Side-chain swaps in a minibinder against a Methanothermobacter endonuclease

The target, an endonuclease from Methanothermobacter or possibly one domain of it, has the sequence: MIKRPLNYSKNEEKYSIMLKTVVEHLRDQGYDLKVNNGKKKLRPRMLKGFLPDVHALNGSDEIVVEISTDNSDIRKWRRFAYTDGIRFWIVAPYPIADSVKTCVETFSIPAEVYACNGTMELKRVL

The starting design, a helical minibinder of 90 residues, has the sequence: QRELIEILYRIANDPRAKALFFRTLRTLLQMMGYEEEGIEEFMEKYEGTPIETRAQAEALFNEIKEIFGYENTRQLINHVNRLVRRMRAQ

Here is the predicted structure of the unmutated complex.
């Protein structure tokens, strides 16, 4: 049996930049945001047993965002994606965006996939 | 679940389907953060060694199920099966 690693990602700086990019993008689009950044009153509520990275609301338009780096829990993606009434976004750095697309297509997960770089830009890739 | 194990057995014994399945699986394991050494050991065990019996296919199925869960495992097997059918129809 393959050993399951317990290693946590060391991409905390990259995660922070991506989170800021997503937050700024969605605020510019008029969404009210809850962000998983350590502040209790600003945190999203748990969905299906997991905390999303961002929960955005603009009227009836509700987006749940998962930032994907190198230690993705693919099982939670399905739980977010099949939450009634939401759009599910996965945001990934350019180097892994194709792998995320493969995963989403392979598992038939209804998600929009965005690539993010260091220039504070999001590009939809799926 | 027995239908999925049968499909997996057939995939493992079709060289094109096998290559596609294990290439896809490698990508998924890398995304989950498994170390390359562990992935290579897994691939040697299941890709590098013929799966000659359904019991061997069931062992592979159970390991994948432990990693991704039942529904994701079902989707992976069905996805590859659909792609293989498409390739044969061209």
């Amino acid at each position: 049996m393959i050993k399951r690693p317990l290693n946590y990602s060391k991409n905390e700086e990259k995660y922070s930049i991506m989170l800021k990019t997503v937050v700024e993008h969605l605020r510019d689009q008029g969404y009210d945001l809850k962000v998983n950044n350590g502040k209790k009153k600003l945190r999203p509520r748990m969905l299906k047993g997991f905390l999303p990275d961002v929960h955005a609301l603009n009227g009836s338009d509700e987006i749940v965002v998962e930032i994907s780096t190198d230690n993705s829990d693919i099982r939670k993606w399905r739980r977010f994606a099949y939450t009634d009434g939401i759009r599910f976004w996965i945001v990934a750095p350019y180097p892994i965006a194709d792998s995320v697309k493969t995963c989403v297509e392979t598992f038939s997960i209804p998600a929009e996939v965005y690539a993010c770089n260091g220039t504070m830009e999001l590009k939809r890739v799926l | 679940q027995r239908e999925l194990i049968e499909i997996l057995y057939r995939i493992a014994n079709d060289p094109r389907a096998k290559a596609l399945f294990f290439r896809t699986l490698r990508t998924l394991l890398q995304m989950m953060g498994y170390e390359e050494e562990g992935i290579e050991e897994f691939m040697e065990k299941y890709e590098g060694t013929p799966i000659e019996t359904r019991a061997q296919a069931e062992a592979l199925f159970n390991e994948i199920k432990e990693i991704f869960g039942y529904e994701n495992t079902r989707q992976l097997i069905n996805h590859v099966n659909r792609l293989v059918r498409r390739m044969r129809a061209q």

The site centres on a helical stretch of the target from Ser99 to Phe107, with Ile74, Trp77 and Arg78 nearby and loop residues around Ser72 and the N-terminus. The binder meets it mainly through helices 2 and 5. Binding has not been measured, and every structure and outcome here is a computed prediction. Each mutant is made from, and compared with, the best design so far, called the working design.

The first mutant combines Thr27Glu, Gln30His, Glu63Leu and Gln75Val. Binder Thr27 rests on target Ser99 and Thr102, binder Gln75 touches target Phe107 and hydrogen-bonds to Ser108, and the other two are peripheral. Predicted affinity falls sharply, and no reliable complex emerges. A new charge at 27 or the loss of the amide at 75 could contribute, but their effects cannot be separated.

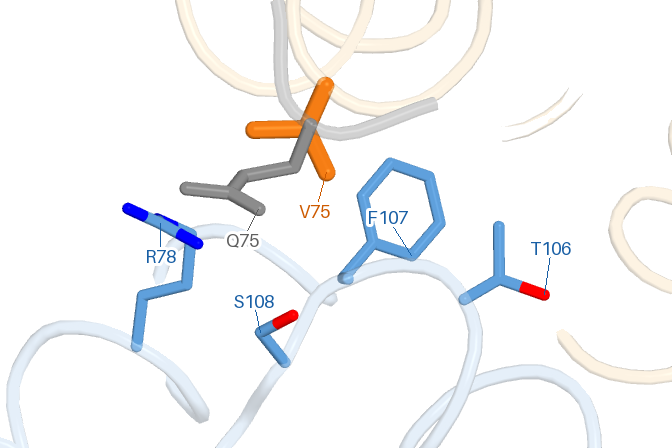
Gln75Val near target Phe107 and Ser108, with the old side chain gray, the new one orange and target residues blue. Dashes in these pictures mark polar contacts in a single prediction; only those that persist from model to model count as bonds in the text.

Leu28Met, Glu35Tyr and Glu63Trp come next. Of the three binder residues replaced, only Leu28 in helix 2 is well engaged, lying against target Cys103 and Phe107. The mutant ranks far worse and cannot be placed with confidence. Disturbing that hydrophobic contact is one possible cause, although the two new aromatic rings may also interfere.

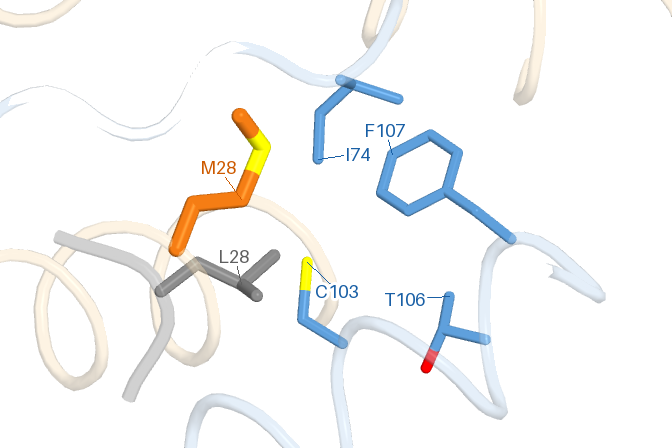
Leu28Met among target Ile74, Cys103, Thr106 and Phe107.

Leu28Phe alone replaces the same leucine over target Cys103 and Phe107. Predicted affinity rises, and this becomes the working design. The ring keeps both partners and adds target Thr102 and Thr106, while binder Met31 gains target Ile74 and Cys103. Broader nonpolar coverage of the target helix probably outweighs the contacts that binder Thr27 and Leu76 give up.

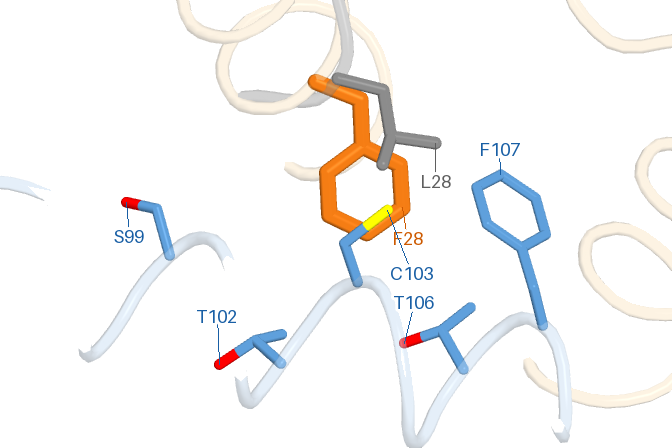
Leu28Phe with target Thr102, Cys103, Thr106 and Phe107.

Thr27Ile changes the neighbouring binder residue, which now only grazes target Ser99. The ranking is essentially unchanged, and the swap is not kept. Isoleucine touches the serine just as lightly, so its extra nonpolar surface apparently goes unused here.

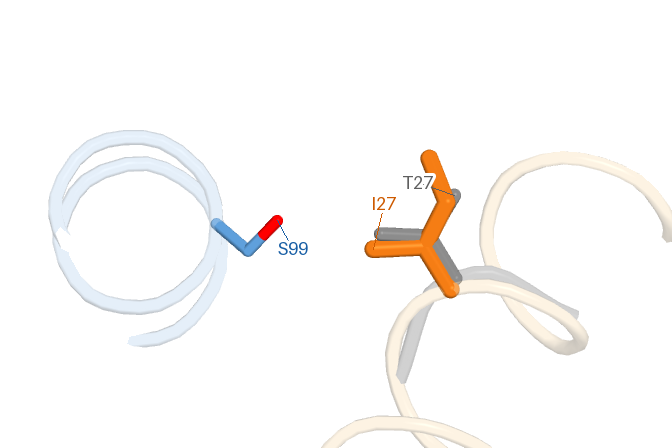
Thr27Ile beside target Ser99.

In binder helix 5, Gln75Leu replaces the glutamine that leans on target Phe107 and hydrogen-bonds to Ser108. The swap is predicted to be harmful and is set aside. Leucine still meets the ring, but its side chain cannot form the hydrogen bond, and binder Asn72 loses its packing against target Arg78. These losses plausibly explain the cost in this background.

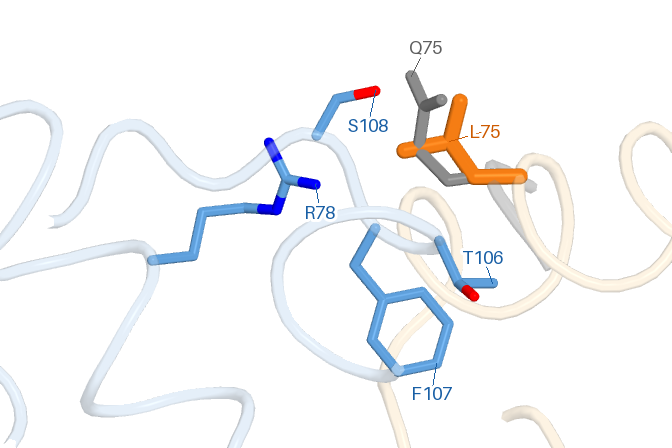
Gln75Leu with target Arg78, Phe107 and Ser108.

The next mutant carries Thr27Ile, Phe28Leu, Met31Ile and Leu76Phe. Beforehand, binder Thr27 grazes target Ser99, Phe28 covers its patch from target Thr102 to Phe107, and Leu76 touches target Phe107. Binder Met31 reaches target Ile74, Trp77, Ser99, Val100 and Cys103. The combination ranks better, and all four swaps enter the working design.

Binder Ile27 now sits against target Ser99 and Thr102, and Leu28 retains target Cys103, Thr106 and Phe107. Binder Ile31 meets target Ile96, Ser99 and Val100 and makes a main-chain hydrogen bond with Ser72, while binder Phe76 spans target Thr106 and Phe107. The ring gained at 76 may compensate for the one removed at 28, but no single swap can be credited.

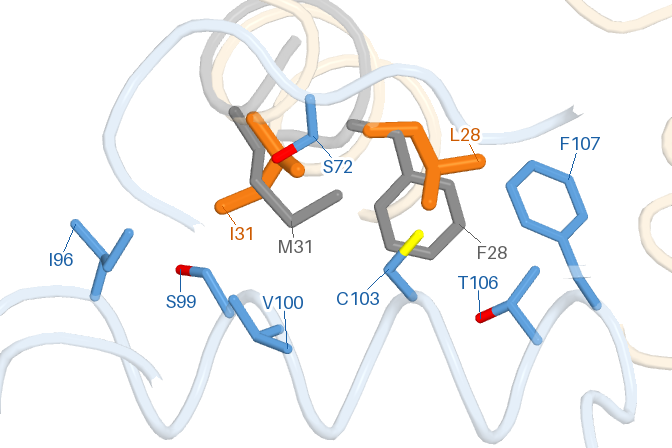
Met31Ile and Phe28Leu with target Ser72, Ile96, Val100, Cys103 and Phe107.

Gly38Ser, Phe42Tyr and His79Trp are tried together. In binder helix 3, Gly38 skims target Ile2 and Phe42 rests on it, while His79 in helix 5 lies against target Thr106. Predicted affinity holds level, and the working design stands. The new residues keep much the same partners, so their added bulk seems to offer little. Binder Leu28 loses target Thr106, and binder Gln75 its bond to target Ser108, without evident net cost.

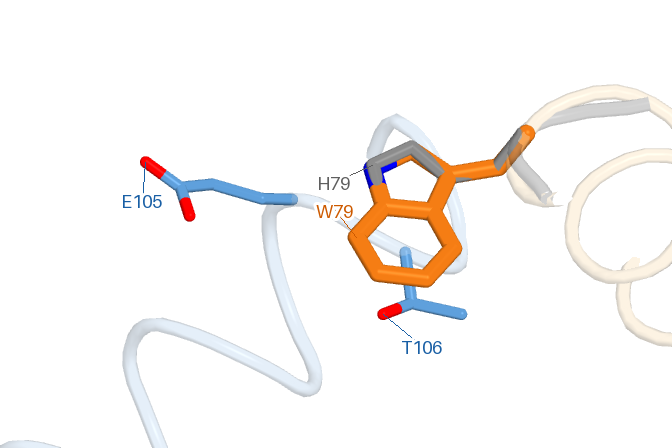
His79Trp next to target Glu105 and Thr106.

Another mutant joins Glu35Tyr, Ile39Val, Phe68Val and Glu71Met. Binder Glu35 and Ile39 lightly brush the target's N-terminal segment, whereas Phe68 contacts target Phe107 and Glu71 contacts target Arg78. The set is predicted to be very harmful, leaving no dependable binding mode. Valine has much less reach than phenylalanine, so shrinking position 68 is a reasonable but unproven suspect.

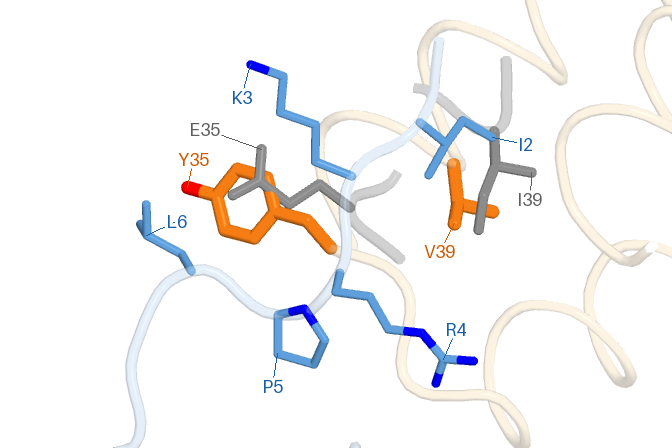
Glu35Tyr and Ile39Val along target residues Ile2 to Leu6.

Leu28Gly, Tyr34Glu, Ile67Asp and Asn72Trp follow. Binder Leu28 lies on the central target helix, Tyr34 on target Ile2, Lys3 and Arg4, and Ile67 on target Ile2. Binder Asn72 hydrogen-bonds to target Arg78 and touches Phe107. This mutant ranks far worse, and it docks differently. Its Trp72 finds target Thr106 and Phe107, but the glycine makes scant contact and neither acid finds a steady partner. Stripping away several hydrophobic side chains probably undermines the original arrangement.

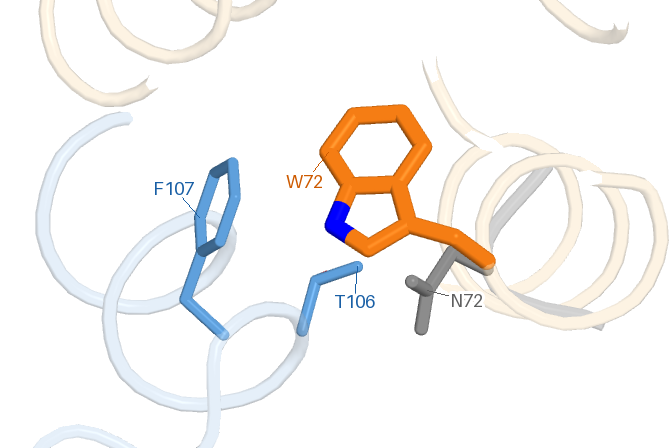
Asn72Trp with target Thr106 and Phe107, the old binder superimposed on the new pose.

Leu28Met returns with Gln75Arg and Phe76Val. All three existing binder residues touch target Phe107; Leu28 and Phe76 also share target Thr106. Predicted affinity falls steeply. In the altered pose, methionine keeps only target Phe107, arginine hydrogen-bonds to the backbone of target Thr106, and valine hardly reaches that threonine. The new polar bond seems a poor substitute for the lost packing.

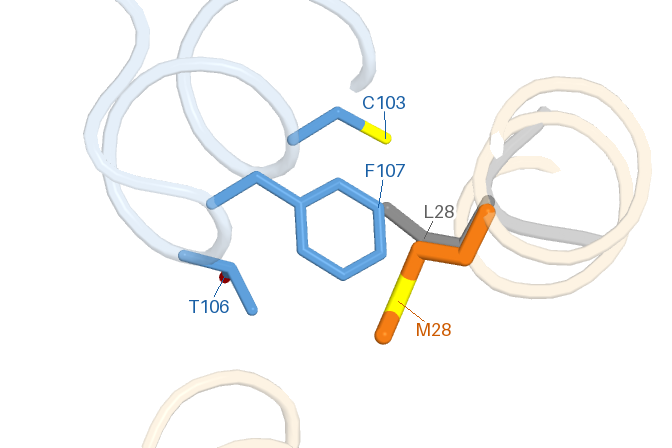
Leu28Met with target Cys103, Thr106 and Phe107, the old binder overlaid on the new pose.

Leu28Arg, Lys65Glu and His79Ser alter the same binder leucine, a lysine at the fringe of target Arg75, and the histidine on target Thr106. The result ranks far worse, with no trustworthy placement. Burying a charge against target Cys103 and Phe107 should be costly, though the accompanying swaps may share the blame.

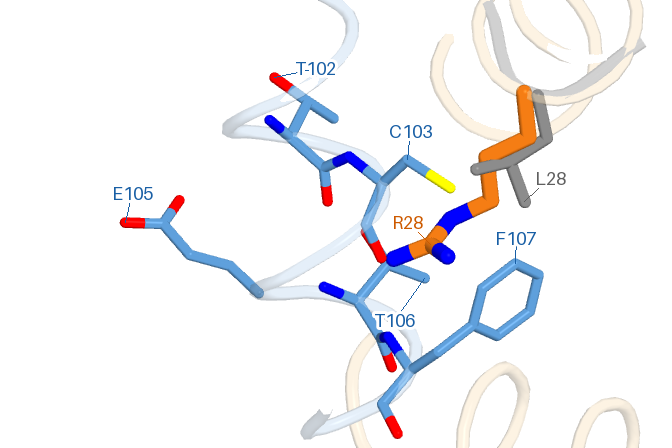
Leu28Arg near target Cys103, Thr106 and Phe107, the mutant superimposed on the earlier design's pose.

Gly69Gln adds a side chain to a binder loop that just brushes target Arg75. It is predicted to be harmless but is not adopted. Glutamine settles against the arginine and binder Phe68 regains target Ile74, while binder Glu66 loses its backbone hydrogen bond to that arginine. The gains and the loss may cancel.

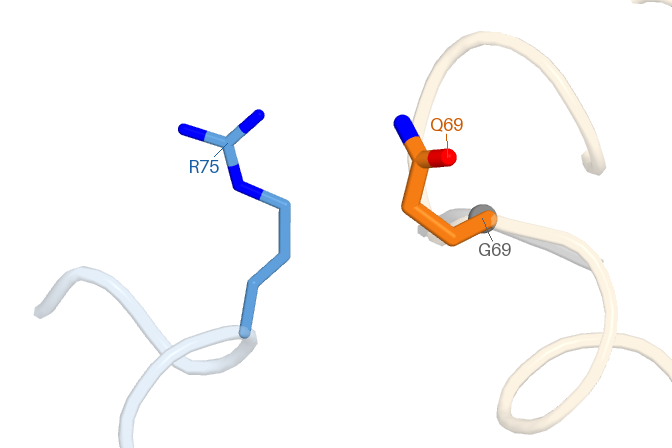
Gly69Gln beside target Arg75.

Glu66Asp shortens a residue in binder helix 4 that touches target Met1 and bonds through its backbone to target Arg75. The mutant ranks about the same, so the working design remains. Aspartate keeps the backbone bond and releases target Met1, which picks up a hydrogen bond from binder Glu63. Binder Leu28 also slips off target Thr106, in what appears to be an even exchange overall.

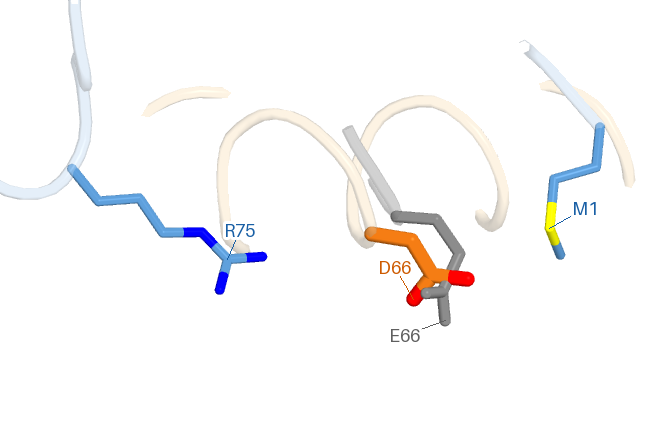
Glu66Asp with target Met1 and Arg75.

Ile27Leu, Leu29Ile and Glu63Arg make up the next mutant. Binder Ile27 contacts target Ser99 and Thr102, while the other two lie at the margin of target Ile2. Predicted affinity falls a long way, and the complex is no longer modelled with confidence. Altered branching in helix 2 or the charge reversal might matter, but the contacts do not explain so large a drop.

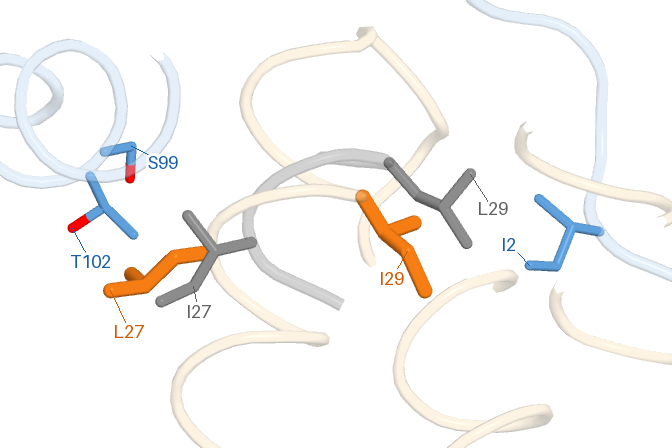
Ile27Leu and Leu29Ile with target Ile2, Ser99 and Thr102.

Tyr34Phe removes the hydroxyl from a binder loop residue lying along target Ile2, Lys3 and Arg4. The swap is predicted to be neutral and is not retained. Phenylalanine keeps only target Arg4, suggesting that the other contacts made from this position contribute little.

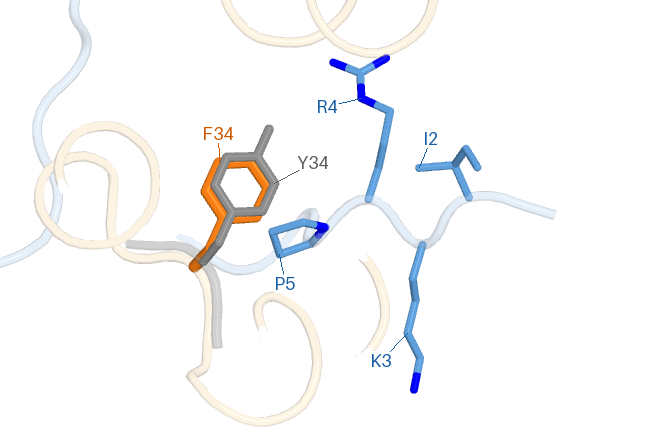
Tyr34Phe alongside target Ile2, Lys3, Arg4 and Pro5.

Ile31Val is then combined with Glu66Asp and Gln75Leu. Binder Ile31 sits against target Ile96, Ser99 and Val100, Glu66 engages target Met1 and Arg75, and Gln75 engages target Phe107 and Ser108. The combination is predicted to be helpful and becomes the working design.

Binder Val31 trades target Ile96 for Cys103 and adds to its backbone hydrogen bonding with target Ser72. Binder Asp66 has no lasting contact, Leu75 keeps only target Phe107, and binder Phe76 leaves that ring. Since Glu66Asp alone is neutral and Gln75Leu alone ranks worse in an earlier background, the smaller valine may be letting helix 2 seat more closely. It is not tested alone, however, and the swaps may depend on one another.

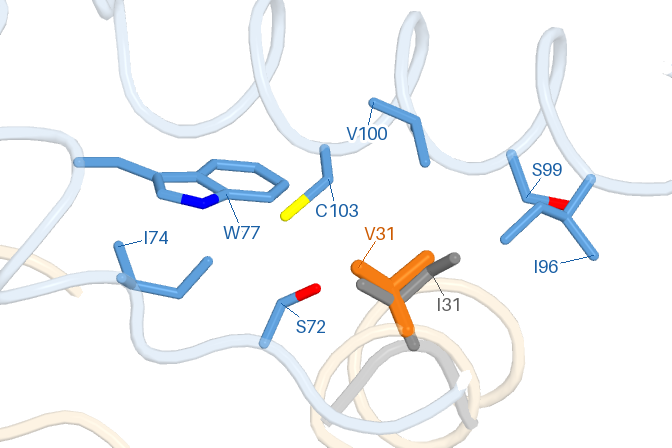
Ile31Val among target Ser72, Ile96, Ser99, Val100 and Cys103.

Thr24Ile changes a residue in binder helix 2 that only skims target Thr102 and Thr106. Predicted affinity stays about where it is, and threonine is kept. Isoleucine makes the same glancing contacts, presumably lying too far out to bury much surface.

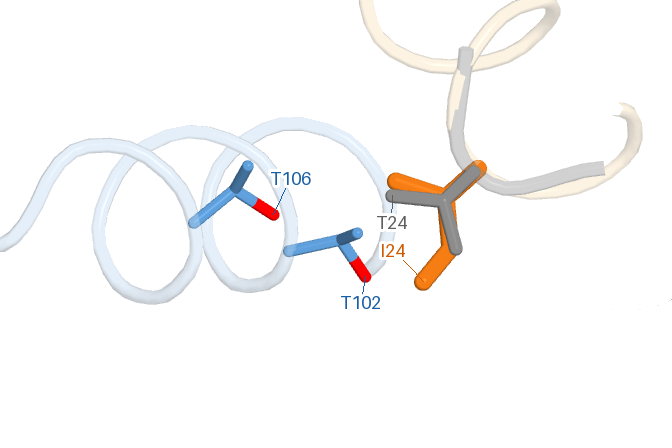
Thr24Ile near target Thr102 and Thr106.

Val31Ile, Glu37Leu and Ile67Phe involve the binder valine on target Ser99, Val100 and Cys103, a glutamate without a steady partner, and the isoleucine on target Ile2. The mutant ranks level with the working design and does not replace it. Binder Ile31 adds target Ile96 and a main-chain bond with target Asn71, but binder positions 29 and 67 both lose target Ile2. These effects may offset each other, and valine has no clear advantage over isoleucine here.

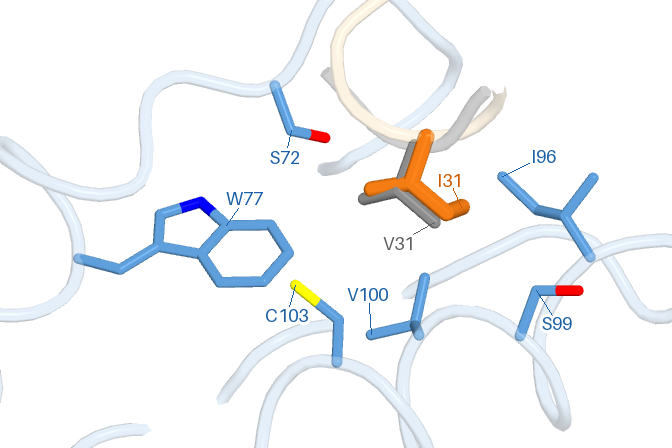
Val31Ile with target Ser72, Ile96, Ser99, Val100 and Cys103.

Glu37Lys reverses a charge in binder helix 3 where there is no persistent target contact. The predicted effect is negligible, and the swap is left out. Lysine finds no partner either, as would be expected outside the interface.

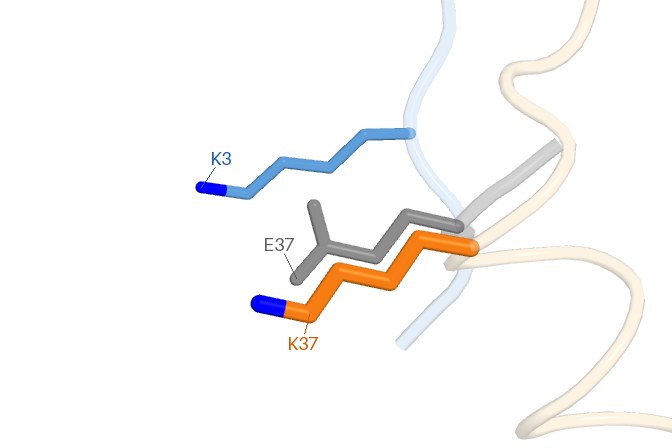
Glu37Lys with target Lys3.

The best design overall is therefore the one produced by Ile31Val, Glu66Asp and Gln75Leu. It ranks far better than the start, from which it differs by Thr27Ile, Met31Val, Glu66Asp, Gln75Leu and Leu76Phe, and its interface is predicted with confidence.

Its sequence is: QRELIEILYRIANDPRAKALFFRTLRILLQVMGYEEEGIEEFMEKYEGTPIETRAQAEALFNEIKDIFGYENTRLFINHVNRLVRRMRAQ

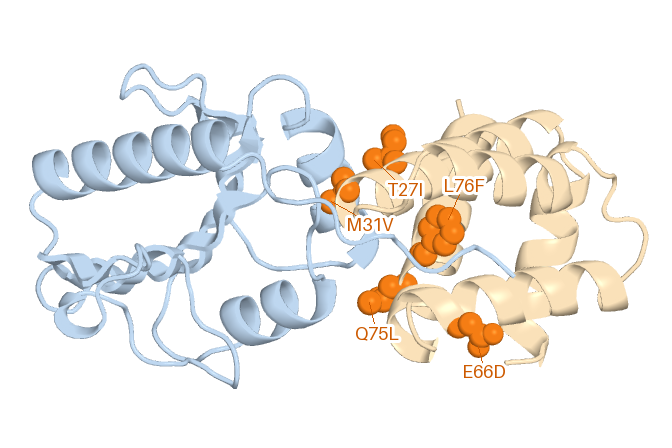
The whole final complex, with the target pale blue, the binder pale orange and side chains that differ from the start as orange spheres.

The predictions favor a binder that covers the target helix from Ser99 to Phe107 with well-fitted nonpolar side chains. On binder helix 2, this means isoleucine at 27, leucine or phenylalanine at 28, and valine or isoleucine at 31, whose backbone bonds to target Ser72. Binder Phe68 and Leu75 flank target Phe107, binder Phe76 and His79 cover target Thr106, and binder Asn72 supplies a hydrogen bond to target Arg78. Leucine at 75 is supported only in combination, and glutamine ranks better in the one direct comparison. Binder Leu29, Tyr34, Phe42 and Ile67 form a second hydrophobic patch around target Ile2, which tolerates some variation.

The predictions disfavor combinations that put glycine, arginine or methionine at 28, shrink the rings at 68 or 76, or bring charge into either patch, although none of these changes is isolated. Swaps at peripheral binder positions such as 24, 37 and 69 leave predicted affinity much as it is.